# Designing a nanobody against a polymerase nucleotidyl transferase domain

The target is a polymerase nucleotidyl transferase domain-containing protein from unclassified Candidatus Altiarchaeales.

Target sequence: MNHYKLAKGMAEDIKGRFGSEISSIVLFGSAAKGGENDESDIDLLVVSKQHLSKGLNDSIGKVLSKGVVPEVLNLTDVEFTRMKTLGSPLYFSIRDEGIKLC

Starting nanobody, numbered sequentially along the chain: QVQLQESGGGLVQAGGSLRLSCAASGSISSLDILGWYRQAPGKQRELVAVINNSATYYADSVKGRFTISRDNAKNTVYLQMDSLRPEDTAVYYCNAEWFGDRRGEYWGQGTQVTVSS

All structures here are modeled, so every effect on binding is a prediction rather than a measurement.

## The CDR3 loop

What does F99L+G100Q do to the starting nanobody, our first reference?

Prediction: Computed binding goes down. In the reference, F99 rests against target F80, Y91, I94 and R95, while G100 only brushes target G98 and K100. The variant has no reliable placement. Leucine may fill the aromatic patch less well, but either swap could be responsible.

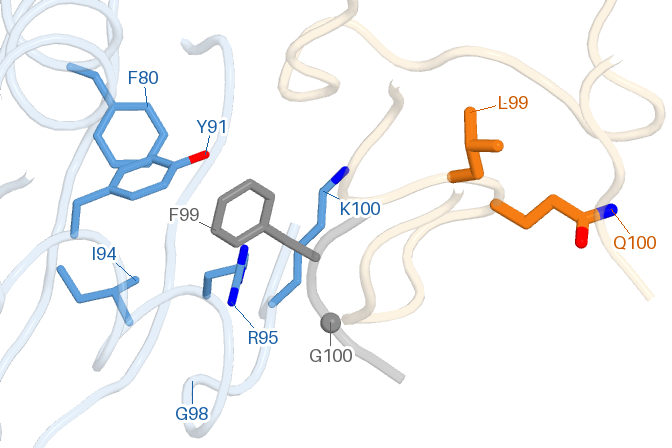
F99L+G100Q overlaid on the reference pose near target F80, Y91, I94 and K100, with old side chains gray, new ones orange and target residues blue. Here and below, any dashes link polar atoms that lie close in one sampled model; the text follows the consensus of the predictions, so the two can differ.

How does E97W fare?

Prediction: Computed binding drops sharply. The binder's E97 forms salt bridges with target K84 and R95 and a hydrogen bond with Y91. Tryptophan is bulky and uncharged, a likely mismatch for this positive site, and no convincing pose emerges.

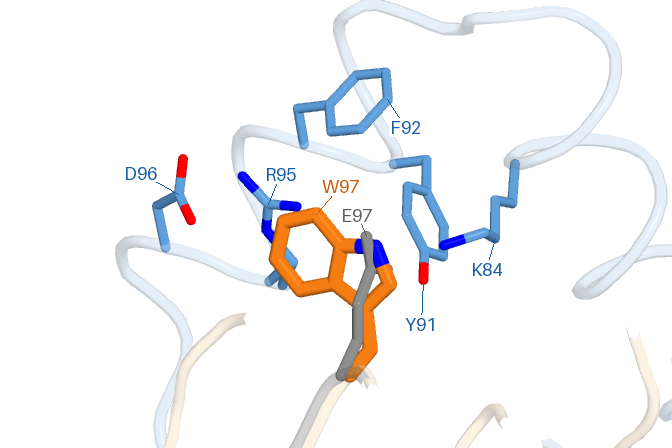
E97W overlaid on the reference pose, with target K84, Y91 and R95.

What about G100E?

Prediction: Computed binding stays about level. The glutamate lies against target K100, which glycine only grazed, but F99 loses contact with target Y91. These effects may cancel, and the reference stands.

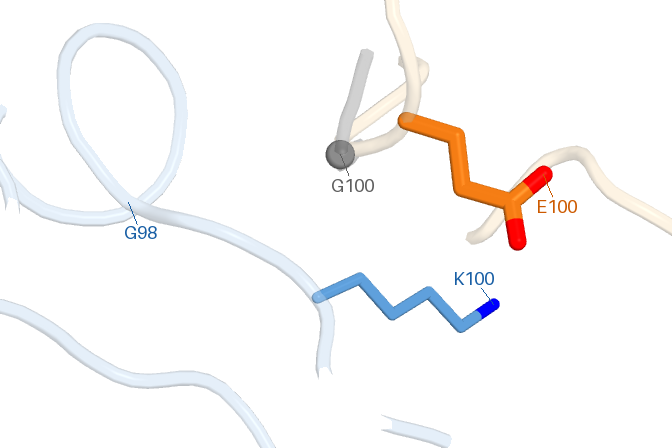
G100E beside target G98 and K100.

## CDR2, CDR1 and their neighbors

What follows from N52A+Y57L in CDR2?

Prediction: Computed binding falls. N52 hydrogen-bonds to target T81 and the backbone of D77, and Y57 leans on target T85. Alanine cannot make those bonds and leucine lacks the broad ring. The variant's pose is uncertain, and the two effects cannot be separated.

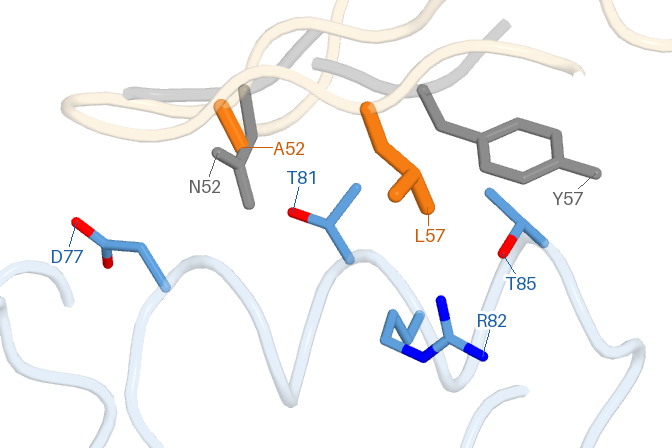
N52A+Y57L near target D77, T81 and T85.

And N52Q alone?

Prediction: Down goes computed binding, with no dependable pose. Glutamine keeps the amide but adds a carbon, so the bonds to target D77 and T81 probably need asparagine's shorter reach.

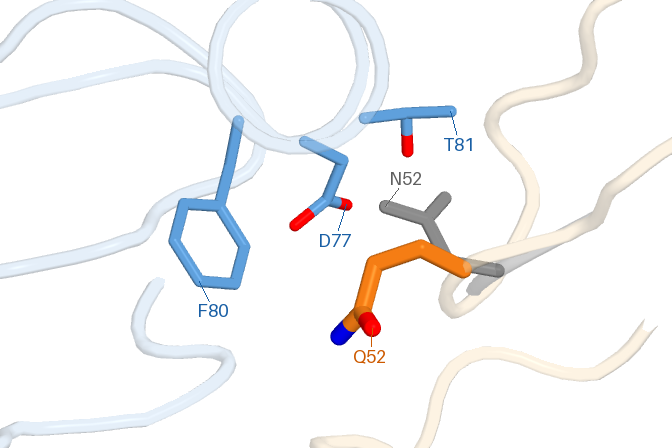
N52Q near target D77, F80 and T81.

What happens with N53G?

Prediction: The swap lowers computed binding and leaves the placement in doubt. Glycine cannot replace the side-chain hydrogen bond from N53 to target S23, and it may also loosen CDR2.

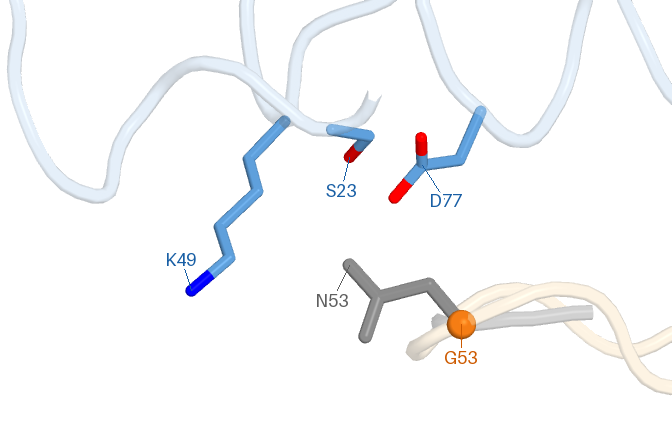
N53G near target S23, K49 and D77.

How does L31F in CDR1 compare?

Prediction: Computed binding hardly moves. L31 touches target S24 and F80, whereas phenylalanine finds no lasting contact. The S54 hydrogen bond to target D77 also goes, as does E97's packing against target K84. The contacts do not explain why this costs so little. L31 stays.

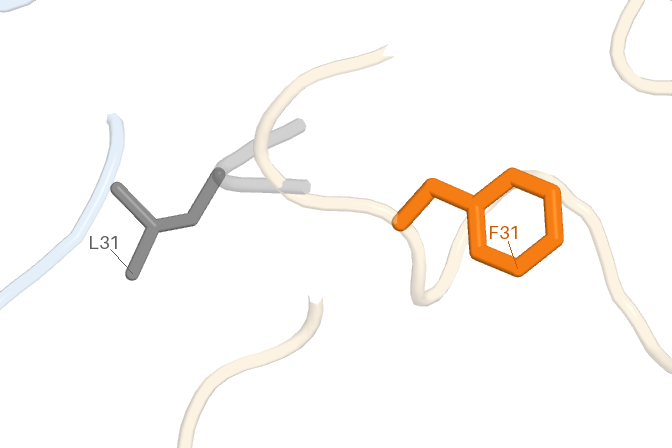
L31F with the old binder overlaid on the new pose and no target residue close enough to draw.

What does N53K+F99L do?

Prediction: Computed binding declines, and the variant cannot be placed with confidence. It replaces both the amide that bonds to target S23 and the ring that meets target F80 and Y91. Both variants containing F99L do worse, but neither isolates that swap.

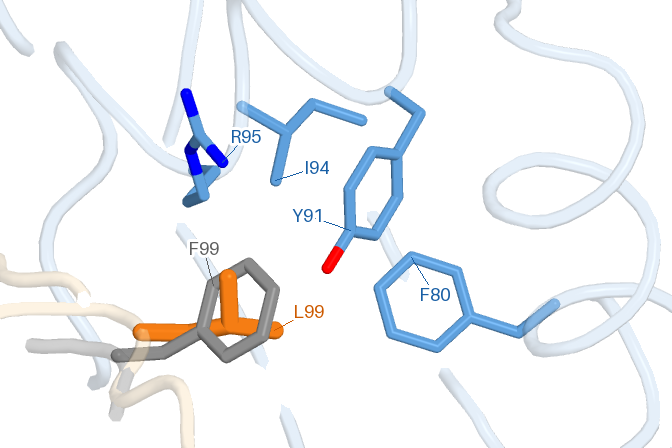
The F99L swap near target F80, Y91, I94 and R95.

What comes of I33F+S54T?

Prediction: Computed binding goes up. In CDR1, F33 keeps isoleucine's contacts with target F80, K84 and Y91 and adds T81. In CDR2, T54 retains the hydrogen bond to target D77 and also meets K49. E97 stops packing against target K84. Fuller side chains plausibly fit the surface better, though neither swap can be credited alone. This variant becomes the reference.

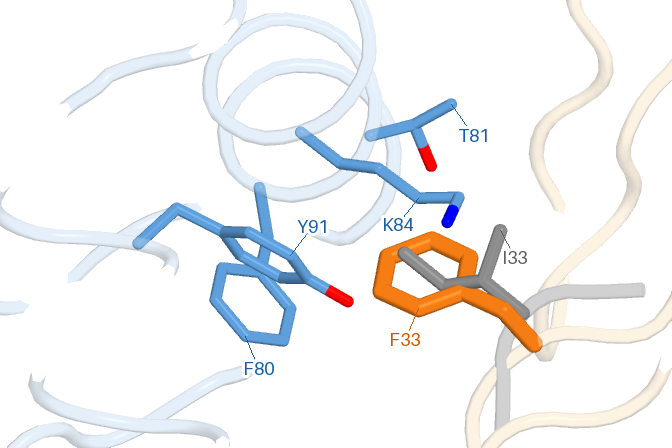
The I33F swap against target F80, T81, K84 and Y91.

## CDR3 and the charged contacts around it

What is the effect of W98D?

Prediction: Computed binding rises. W98 has no steady partner on the target, and aspartate only skims target K100. So slight a contact explains little, though a negative charge near lysine, or the removal of an unengaged hydrophobic ring, may help. W98D joins the reference.

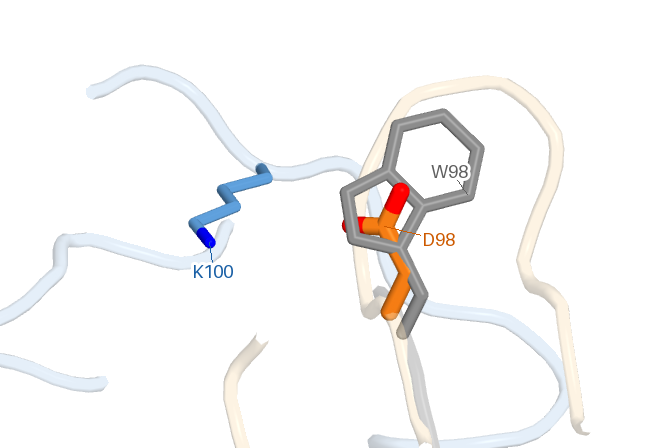
W98D near target K100.

How does D98P+F99W fare?

Prediction: Computed binding goes down steeply. Proline loses the light touch on target K100. W99 keeps target F80, I94 and R95 and reaches S24 and V26, but gives up Y91. Elsewhere, S30 loses its backbone hydrogen bond to target K100, and N52 loses its hold on target D77. A larger ring, a stiffer loop or both may shift the binder.

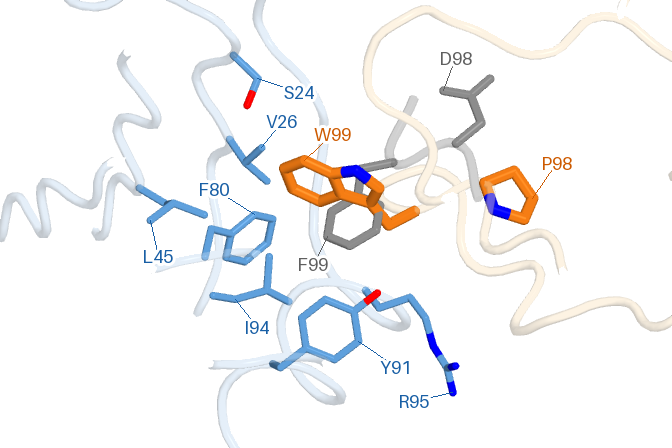
D98P+F99W with target S24, V26, F80, Y91, I94 and R95.

What about E97L?

Prediction: The result is a large fall in computed binding, without a trustworthy pose. Leucine is closer to glutamate in size than tryptophan is, but cannot pair with target K84 and R95 or hydrogen-bond to Y91. This suggests that bulk alone is not the problem.

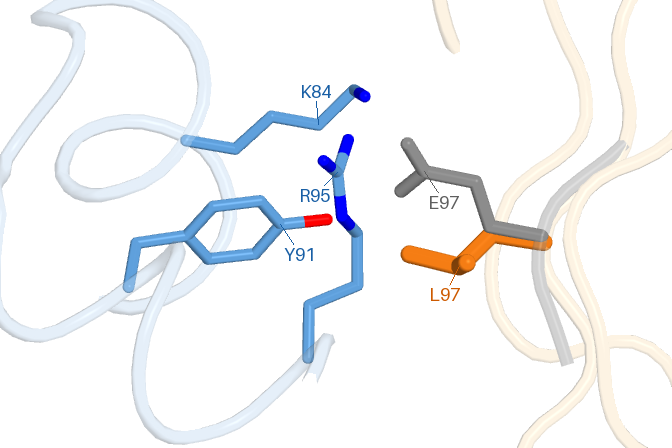
E97L overlaid on the reference pose, with target K84, Y91 and R95.

And D32V+E97M?

Prediction: Computed binding plunges. In the reference, D32 of CDR1 forms a salt bridge with target K100, and E97 pairs with target K84 and R95. Both charges disappear, and no clear pose remains. Since other uncharged residues at 97 are so costly alone, the share due to D32V is unknown.

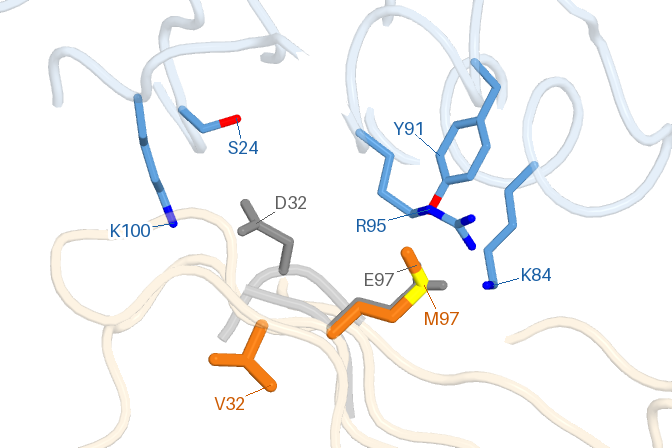
D32V+E97M overlaid on the reference pose, with target K84, Y91, R95 and K100.

What does F99D do?

Prediction: Computed binding goes far down. Aspartate still touches target F80, Y91 and R95 and even hydrogen-bonds to Y91, while G100 gains a backbone bond with target R95. However, contact with target I94 is lost. The new bonds probably cannot repay the cost of putting a charge where a ring covered a largely hydrophobic patch.

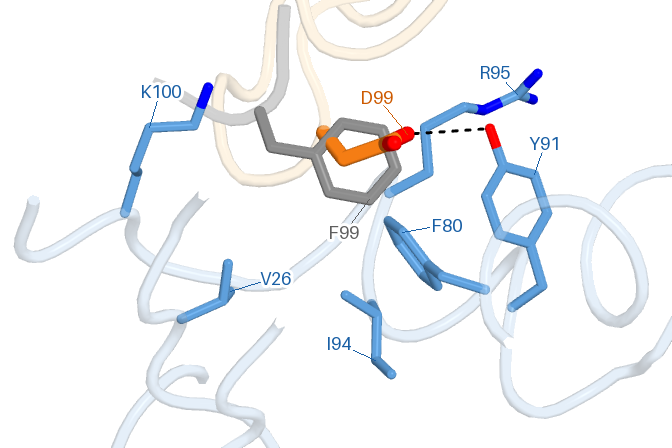
F99D among target F80, Y91, I94 and R95.

How does R103K compare?

Prediction: Computed binding climbs. R103 touches the target in the starting design but has no stable contact in the current reference. Lysine lies against target D96 and hydrogen-bonds to the backbones of D96 and G98, while F99 gains contact with target K100. The compact amine may suit these carbonyls better than arginine's broad tip. R103K is carried into the reference.

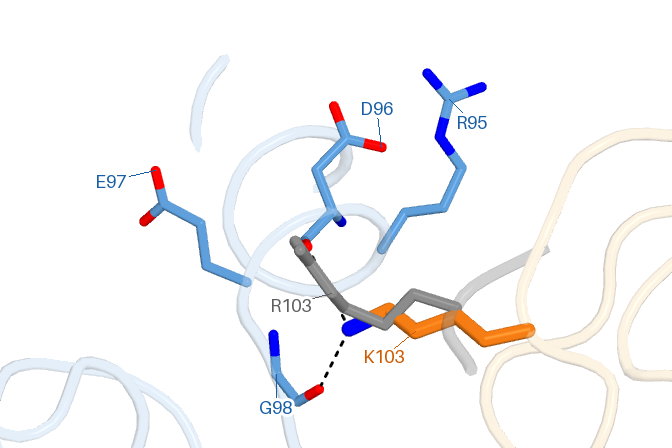
R103K near target R95, D96, E97 and G98.

What does E97L do with K103 in place?

Prediction: Once more, computed binding drops heavily and the pose is unresolved. The lysine's new bonds apparently cannot make up for losing the glutamate's links to target K84, Y91 and R95.

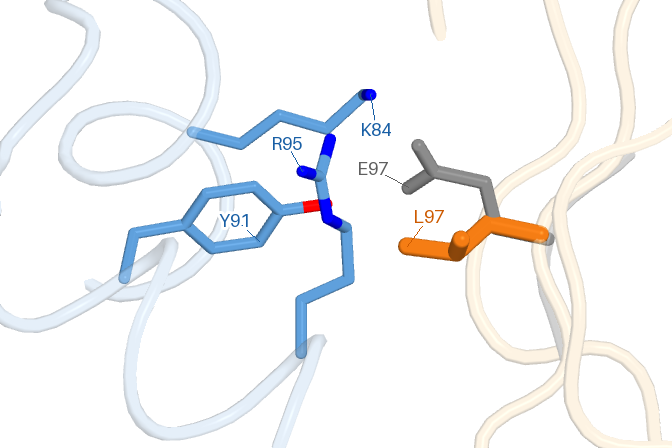
E97L overlaid on the updated reference pose, with target K84, Y91 and R95.

## What this target wants from a binder

The best design carries I33F+S54T+W98D+R103K. Its computed binding is far above that of the starting nanobody, and its modeled interface is moderately confident.

Final sequence: QVQLQESGGGLVQAGGSLRLSCAASGSISSLDFLGWYRQAPGKQRELVAVINNTATYYADSVKGRFTISRDNAKNTVYLQMDSLRPEDTAVYYCNAEDFGDRKGEYWGQGTQVTVSS

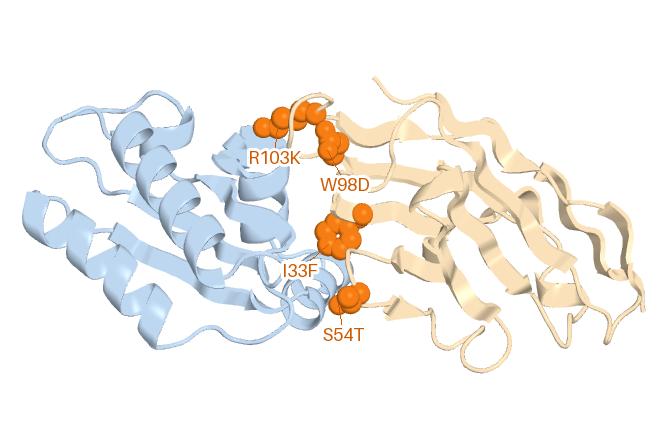
The final complex, with the target pale blue, the binder pale orange and the changed side chains as orange spheres.

The predictions favor a binder built around two CDR3 residues: glutamate at 97, facing target K84, Y91 and R95, and phenylalanine at 99, covering target F80, Y91 and I94. In CDR2 they favor asparagines at 52 and 53 for hydrogen bonds to target D77, T81 and S23.

Around this core, predicted binding benefits from phenylalanine at 33 together with threonine at 54, from aspartate at 98 near target K100, and from lysine at 103 beside the target's D96 and G98 backbone. The binder's D32 pairs with target K100 and its Y57 rests on target T85, but neither is tested alone. Positions 31 and 100 each tolerate a larger residue without a clear gain.

The predictions argue against hydrophobic residues at 97, aspartate at 99, a longer side chain at 52 and glycine at 53. Leucine and tryptophan at 99 also look unpromising, although both appear only alongside other swaps.